# An antibody Fv against a Roseobacteraceae SPOR domain-containing protein

The target was a SPOR domain-containing protein from Roseobacteraceae.

Target sequence: MTPQKRIPLSLLGAATGLILASLATGAQAACYVEFKAKKDNPLQLFHEVVRIEGPCTQANARAQLQQRLARQGITLLKVMSVRDE

Starting Fv: VH: DVQLQESGPSLVKPSQTLSLTCSVTGDSISSGEWSWIRKFPGNRLEYMGYVFPRGFTNYNPSLKSRISITRDTSKNQYYLDLNSVTTEDTATYYCANLYFGYWGQGTLVTVSA VL: DIVLTQSPATLSVTPGNSVSLSCRASQSVDELLHWYQQKSHESPRLLIKYTSVLESGIPSRFRGRGRGTRFRLSINSVETEDFGMYFCQQDVDPLSTFGGGTKLEIK

This is the structural model for those sequences.
């Protein structure tokens, strides 16, 4: 078994072509979410910041990320923080 | 090779602010989790907190009112400020990136009158 | 916070014998549990990630196992270079936490 190289989730998302994060659509405030997640077989831990759409709240972040990550076989562990910019 | 190096005072008086710098070579601090960890006399390790891309931070609740972790990506350095220190803050301080298993050499900081 | 409890606090062993160190979590950390060795005057050294994956350069006499809340680090045929402190670390919570450590010393 070769050692597993850790890869940032943002690179994985781009590499797989699954991009659900909306790019900034103008001068509107952007909501950024810091989160931890995992993927099994092999086990990998992700710690990333991504942009989300809609209300900048813990609840919206969790719902949106769970859905986006599940499509890649990735389990959301925790939303660490959300921040309007 | 990636190297982390702590720098700052080895002696700080009670009630002052302890300020340390971590200088990183061989990798960029613009991504990833960059942490401060301390080891007390008696070998207990305490995770103090981290700084993350876009300025996100997270701090140990026991230190939350006293701790600040910041970074300067242009210098590839990140910093620890711990306010209002007491003798109980005497410890060896490490900067680290635990995702890759990177640790600095550690620096002993003694808080004494 | 997830509390990691390591036992025993000190373990005395004659080189050549095998030992097993315990780490217990206050709540499930799945397999996100790592092991470090720290010798005197050195920085911690990552031995095992994700419960059981040996880091590059770590001797095969080290083995990790466990899941959920109960984890063990085994060292088969302890060598003199193995004496020192051993810490477990959980990587599930927003902030990692460390166990209190087990000191492995010569009997």
């Amino acid at each position: 078994m070769t050692p597993q190289k850790r890869i940032p989730l943002s690179l994985l998302g781009a590499a797989t072509g699954l991009i659900l994060a909306s790019l900034a659509t103008g001068a509107q405030a952007a909501c950024y979410v810091e989160f931890k997640a995992k993927k099994d077989n092999p086990l990998q831990l992700f710690h990333e910041v991504v942009r989300i759409e809609g209300p900048c709240t813990q609840a919206n972040a969790r719902a949106q990320l769970q859905q986006r990550l599940a499509r890649q076989g990735i389990t959301l562990l925790k939303v660490m923080s959300v921040r309007d910019e | 090779d990636v190297q982390l190096q702590e720098s700052g005072p080895s002696l700080v008086k009670p009630s002052q602010t302890l300020s340390l710098t971590c200088s990183v070579t061989g990798d960029s601090i613009s991504s990833g989790e960059w942490s401060w960890i301390r080891k007390f006399p008696g070998n207990r390790l305490e995770y103090m907190g981290y700084v993350f891309p876009r300025g996100f931070t997270n701090y140990n609740p026991s230190l939350k009112s006293r701790i600040s972790i910041t970074r300067d990506t242009s210098k590839n350095q990140y910093y620890l400020d711990l306010n209002s220190v007491t003798t109980e803050d005497t410890a060896t301080y490490y900067c680290a990136n635990l995702y890759f298993g990177y640790w600095g050499q550690g620096t002993l900081v003694t808080v004494s009158a | 916070d997830i509390v990691l409890t390591q036992s025993p606090a000190t373990l005395s062993v004659t080189p050549g014998n095998s030992v097993s160190l315990s780490c217990r979590a206050s709540q499930s950390v799945d397999e996100l549990l790592h092991w470090y060795q720290q010798k005197s005057h050195e920085s911690p050294r990552l031995l095992i990630k994700y419960t059981s994956v040996l880091e590059s350069g770590i001797p095969s006499r080290f083995r990790g196992r466990g899941r959920g809340t109960r984890f063990r680090l085994s060292i088969n045929s302890v060598e003199t270079e193995d004496f020192g402190m051993y810490f477990c670390q959980q990587d599930v919570d927003p902030l990692s936490t460390f166990g209190g450590g087990t000191k492995l010393e010569i009997k």

All structures and binding effects described here were computed, not measured.

## CDR-H2 and the target's strands

The first trial changed H:Phe52 to Ile, and the modelled interface was about as stable as before. (H: and L: mark the binder's heavy and light chains, each numbered sequentially; residues without a prefix are the target's.) The phenyl ring had lain against Glu34, His47, Glu48 and Val49, and isoleucine reached all but Glu48. The pose shifted, parting H:Phe56 from Ser81 and H:Tyr99 from Arg6. A branched aliphatic side chain could apparently stand in for the ring, but the starting design remained the reference.

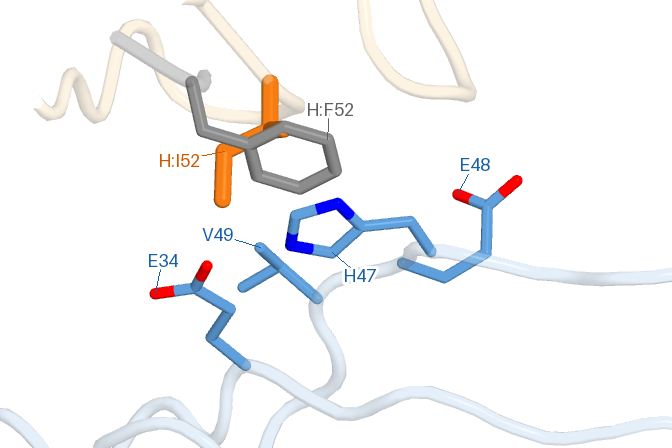
H:Phe52 to Ile beside Glu34, His47, Glu48 and Val49, with the old side chain gray, the new one orange and target residues blue. Dashes in these pictures mark polar contacts in a single prediction; the discussion ignores those that don't recur across predictions.

For H:Phe52 to Pro, the prediction was a steep fall in binding. No reliable placement emerged, so there were no new contacts to read. Since isoleucine had been tolerated, the trouble was probably proline's short reach or its constraint on the loop backbone, more than the loss of aromaticity.

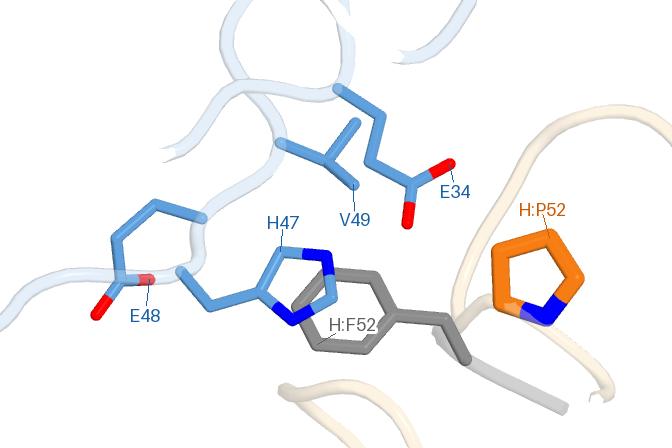
H:Phe52 to Pro, with Glu34, His47, Glu48 and Val49 of the target.

With H:Phe56 changed to Lys, predicted affinity dropped sharply. This ring had covered Tyr32, Glu34, Val49, Ser81 and Arg83, and the variant could not be docked with confidence. Lysine might in principle pair with Glu34, but it offers no flat hydrophobic face and would bring positive charge near Arg83, either of which could explain the loss.

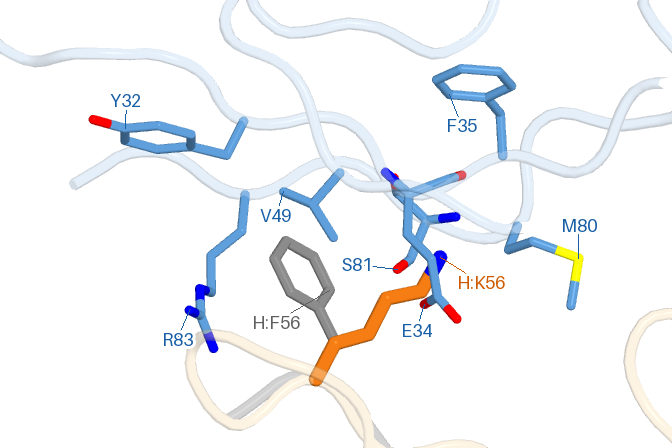
H:Phe56 to Lys, laid onto the earlier design's pose, near Tyr32, Glu34, Val49, Ser81 and Arg83.

## Around Val49 and Lys36

Introducing H:Pro53 to Asn, L:Asp91 to Ser and L:Asp93 to Gly together was predicted to improve binding. Asparagine settled against Val49, which proline had only grazed. L:Ser91 gave up the aspartate's salt bridge to Lys36 and its contact with Leu45, but hydrogen-bonded to Lys36 through its backbone. L:Gly93 kept the backbone bond already made there, and L:Leu32 now reached Leu45. Main-chain groups thus seemed able to hold the lysine without an acidic partner. No single change could be credited, and all three went into the new reference.

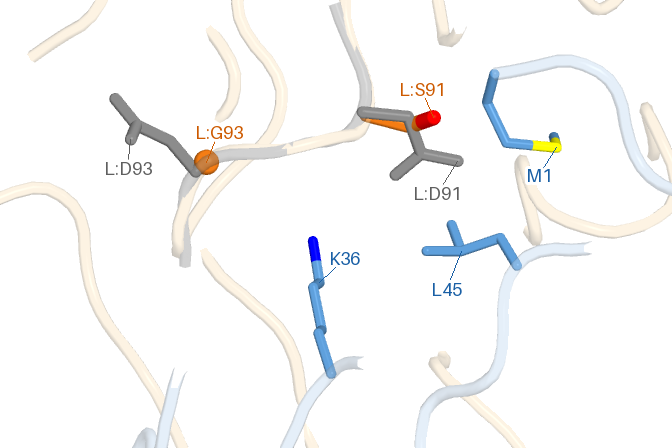
L:Asp91 to Ser and L:Asp93 to Gly, with Met1, Lys36 and Leu45.

## The target's N-terminus and the Leu43–Leu45 patch

The computed verdict on H:Gly32 to Phe was a large loss. The ring rested on Arg6, which glycine had hardly reached, and H:Glu33 gained a salt bridge to Lys36. However, H:Phe100 lost Arg6, and both L:Ser91 and L:Gly93 lost their backbone bonds to Lys36. The added bulk seems to have disrupted better contacts than it made.

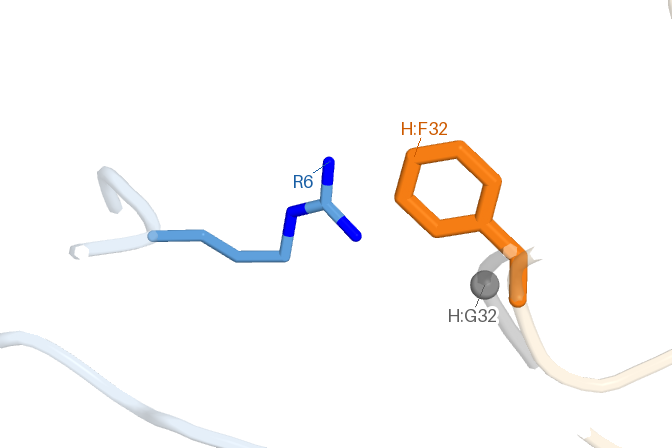
H:Gly32 to Phe next to the target's Arg6.

After H:Phe100 to Tyr, the predicted interface was roughly as stable as the reference. Phenylalanine had leaned on Arg6, whereas tyrosine only brushed Met1, and neighbouring H:Tyr99 picked up Leu45. The exchange may simply have balanced out, and the hydroxyl was not kept.

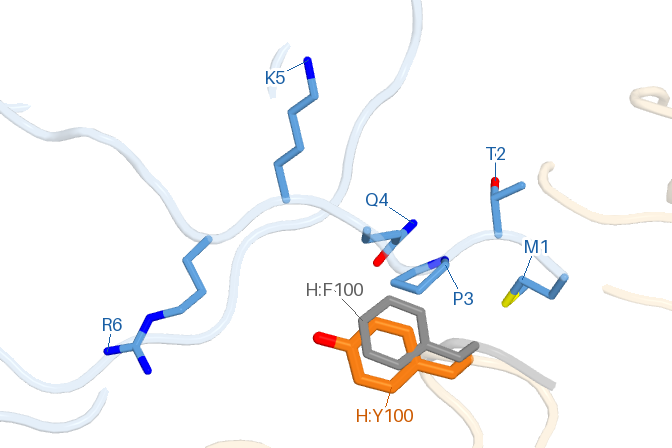
H:Phe100 to Tyr beside the target's N-terminal stretch, Met1 to Arg6.

The call for L:Leu32 to Glu was weaker predicted binding. Leucine had touched both Leu43 and Leu45, and glutamate retained only Leu45. As the pose moved, L:Tyr50 also lost Leu43 and L:Pro94 lost Met80. A carboxylate is costly to shield from water against leucines, which plausibly explains why this position preferred the hydrocarbon.

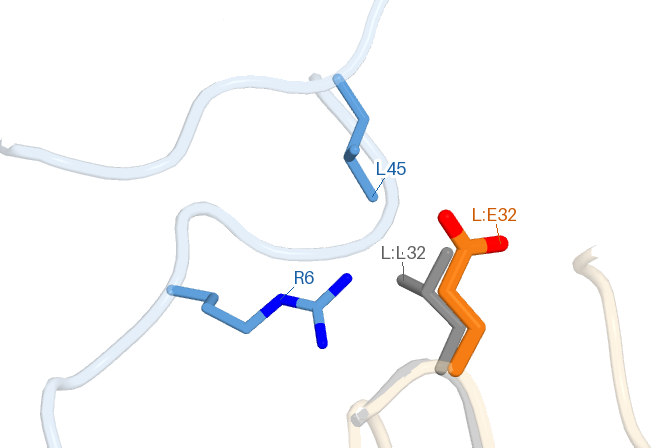
L:Leu32 to Glu, with the old binder laid onto the new pose, near Arg6 and Leu45.

Under H:Leu98 to Asp, modelled affinity went down. Leucine had only skimmed Met1, Thr2 and Pro3, and aspartate was just as loosely associated with Pro8 and Leu9. The clearer damage lay elsewhere: the pose shifted, H:Glu33 lost its hydrogen bond and packing with His47, and L:Leu32 left Leu43. The leucine may have mattered mainly as support for CDR-H3.

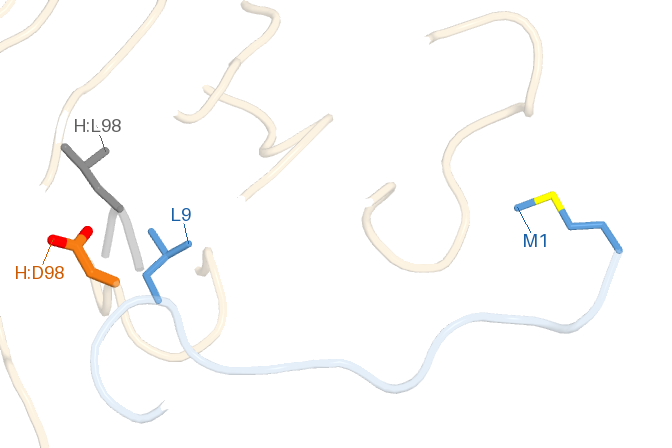
H:Leu98 to Asp, with Met1 and Leu9 of the target.

## CDR-H1, CDR-H2 and the His47 strand

When H:Phe52 to Ile was tried again, now on the reference carrying H:Asn53, L:Ser91 and L:Gly93, binding was predicted to improve. Isoleucine retained only His47 from the ring's former partners, while H:Tyr99 gained a hydrogen bond to Gln44 and L:Tyr50 came to rest against that same glutamine. The smaller side chain may have let other loops seat better. A change that had been neutral in the starting design thus helped in this background, and the variant became the reference.

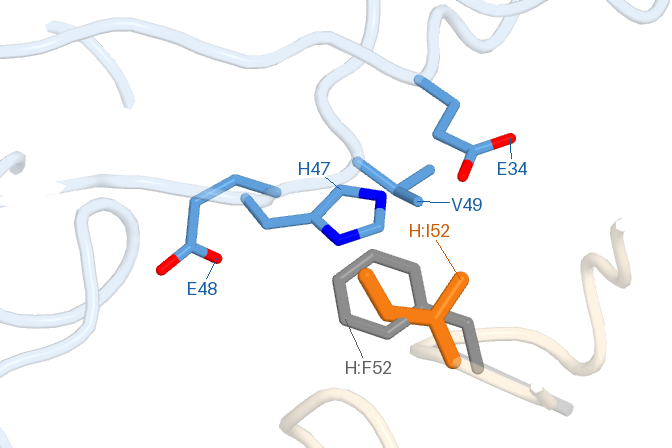
H:Phe52 to Ile among Glu34, His47, Glu48 and Val49.

H:Ser28 to Asn came out neutral in the predictions. Neither side chain held a lasting contact with the target in this comparison, consistent with one small polar residue serving as well as another. Serine stayed.

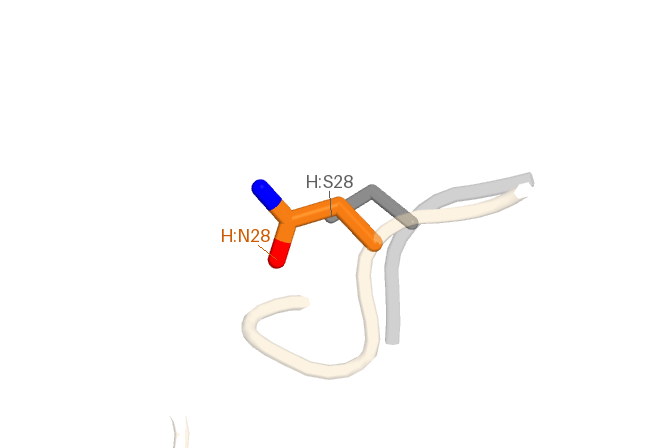
H:Ser28 to Asn, with no target residue close enough to be drawn.

Changing H:Glu33 to Ser gave an interface predicted to be more stable. Serine preserved both the hydrogen bond and the packing with His47, and the pose adjusted. The backbone of H:Gly32 now bonded to Glu48, H:Ile52 reached Glu48, and H:Arg54 hydrogen-bonded to Tyr32, while giving up Val49, its backbone bond to Arg83 and its salt bridge with Glu85. A short, neutral hydroxyl probably let CDR-H1 approach the acidic Glu48 more comfortably than a carboxylate could. This became the reference.

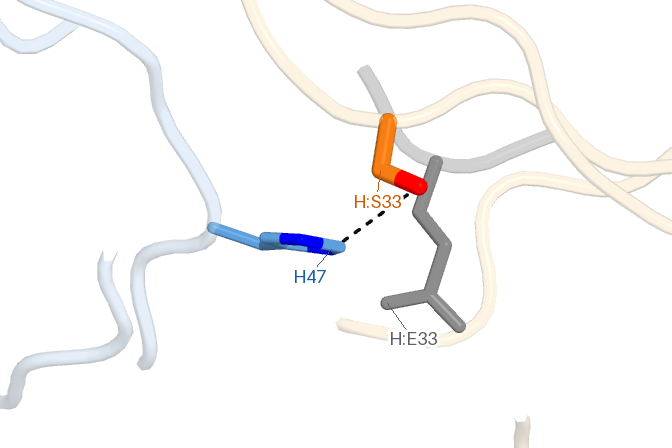
H:Glu33 to Ser against the target's His47.

For H:Asp27 to Glu, predicted binding was essentially flat. Aspartate had lain against Arg6 and formed a salt bridge with it. The longer glutamate made no persistent contact, and H:Ser31 also lost its backbone bond to Arg6. That these losses cost so little suggests the grip on Arg6 from this side contributed modestly. The reference kept aspartate.

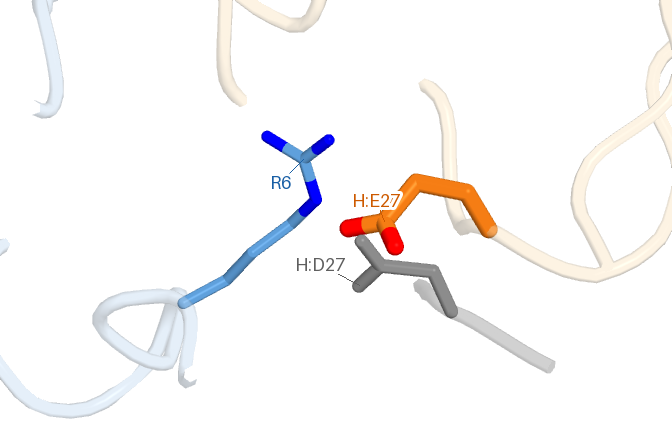
H:Asp27 to Glu near the target's Arg6.

## Across the heavy and light chain loops

Under the combination of H:Gly26 to Ala, H:Gly32 to His and L:Ser91 to Arg, predicted affinity fell a long way. Position 26 stayed clear of the target. H:His32 lost glycine's backbone bond to Glu48, and L:Arg91 lost serine's to Lys36, only glancing off that lysine and Leu45. In the shifted pose, H:Asp27 and H:Ser31 released Arg6 and H:Ser33 lost its bond to His47, although H:Arg54 regained Glu85 and H:Leu98 met His47. Bulk at heavy position 32, as with phenylalanine earlier, and positive charge beside Lys36 were both plausible causes, but the trial could not separate them.

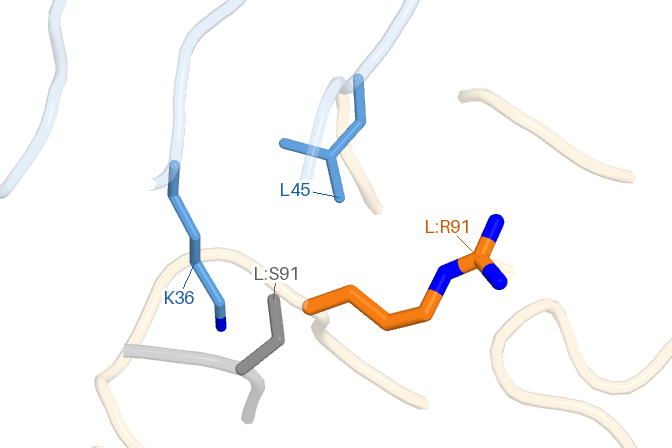
L:Ser91 to Arg, with Lys36 and Leu45.

Introducing H:Tyr50 to Thr was expected from the model to weaken binding. Tyrosine had hydrogen-bonded to Glu34 and lain against both Glu34 and His47, whereas threonine fell short of the target. H:Asn58 took over a bond to Glu34 and L:Pro94 touched Met80, but H:Asn53 lost its bond to Glu48, H:Arg54 its bond to Tyr32, and H:Phe56 its contact with Glu85. A hydroxyl alone seemed insufficient without the ring to carry it out and supply packing.

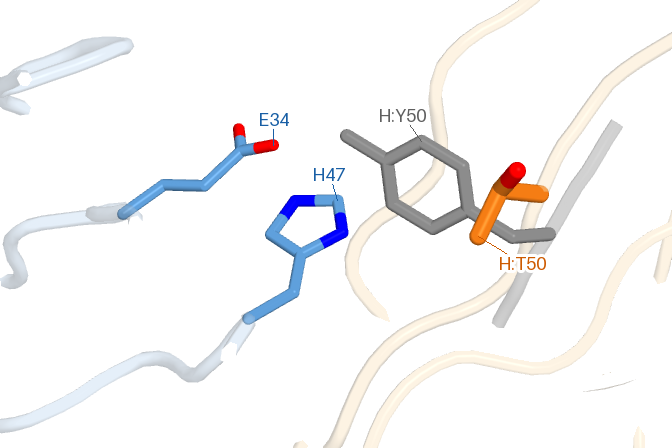
H:Tyr50 to Thr, with Glu34 and His47.

For H:Ser31 to Arg, H:Tyr50 to Arg and L:Glu55 to Phe together, the computed verdict was a heavy loss. H:Arg31 traded serine's backbone bond to Arg6 for contact with Leu9 and a salt bridge to Glu48. H:Arg50 formed a salt bridge with Glu34 but lacked tyrosine's packing on His47, and L:Phe55 merely grazed Pro3, as glutamate had grazed Gln4. The pose moved, costing H:Tyr99 its bond to Lys36 and H:Phe100 its contacts with Arg6 and Gln44. Whichever change was responsible, the new charge pairs did not compensate.

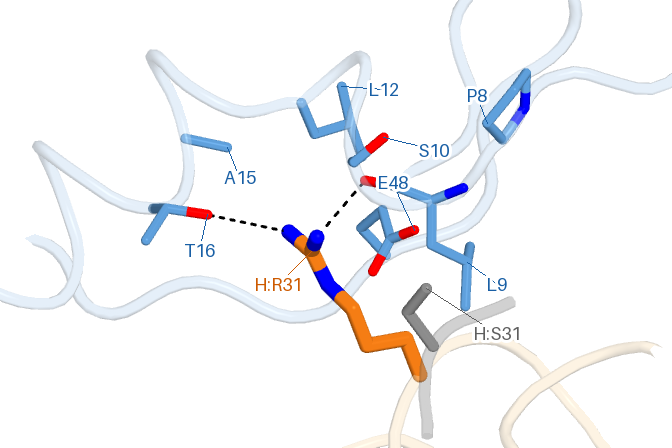
H:Ser31 to Arg, with Pro8, Leu9, Leu12 and Glu48 among the target residues drawn.

After H:Ile52 to Trp, H:Phe100 to Lys and H:Tyr102 to Val, the interface was predicted to be far less stable. In the reference, H:Ile52 sat against Glu34, His47, Glu48 and Val49, H:Phe100 touched Arg6 and Gln44, and H:Tyr102 lay along Arg6 and bonded to its backbone. The variant yielded no trustworthy complex, so any explanation is conjecture. Tryptophan may have crowded the strand, lysine may have repelled Arg6, and valine had no hydroxyl for the backbone bond.

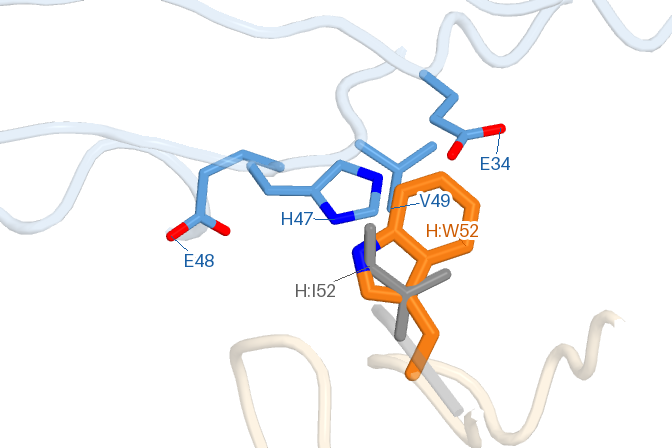
H:Ile52 to Trp, with Glu34, His47, Glu48 and Val49.

## The assembled interface

The best design overall carried H:Glu33 to Ser, H:Phe52 to Ile, H:Pro53 to Asn, L:Asp91 to Ser and L:Asp93 to Gly. Its interface was modelled with confidence, and it was predicted to bind far better than the starting Fv.

Final Fv: VH: DVQLQESGPSLVKPSQTLSLTCSVTGDSISSGSWSWIRKFPGNRLEYMGYVINRGFTNYNPSLKSRISITRDTSKNQYYLDLNSVTTEDTATYYCANLYFGYWGQGTLVTVSA VL: DIVLTQSPATLSVTPGNSVSLSCRASQSVDELLHWYQQKSHESPRLLIKYTSVLESGIPSRFRGRGRGTRFRLSINSVETEDFGMYFCQQSVGPLSTFGGGTKLEIK

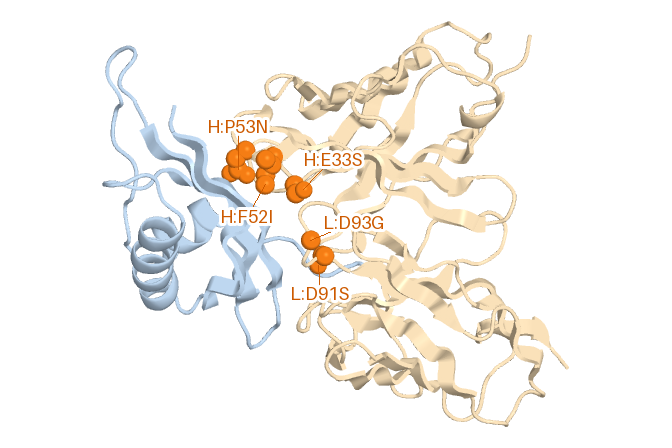
The whole final complex, with the target pale blue, the binder pale orange and side chains that differ from the start as orange spheres.

The predictions favored a close fit over Tyr32, Glu34 and the His47 to Val49 strand. That meant tyrosine at H:50 to reach Glu34 and His47, a medium-sized hydrophobe such as isoleucine at H:52, and an aromatic ring at H:56. Beside them, glycine at H:32 and the small neutral residues H:Ser33 and H:Asn53 supplied hydrogen bonds to His47 and Glu48. Lys36 was held by H:Tyr99 and the backbones of L:Ser91 and L:Gly93, while the leucine patch suited a nonpolar residue at L:32. Arg6 drew contacts from CDR-H1 and the CDR-H3 aromatics, but some could be lost at little cost.

The models disfavored bulk at H:32, proline at H:52, a short side chain at H:50, and charge in place of the hydrophobes at H:56, H:98 and L:32. Salt bridges were a poor guide: several variants gained them and fared much worse, while two of the predicted improvements gave one up. What this target appeared to reward was snug packing and neutral hydrogen bonds, often from the main chain.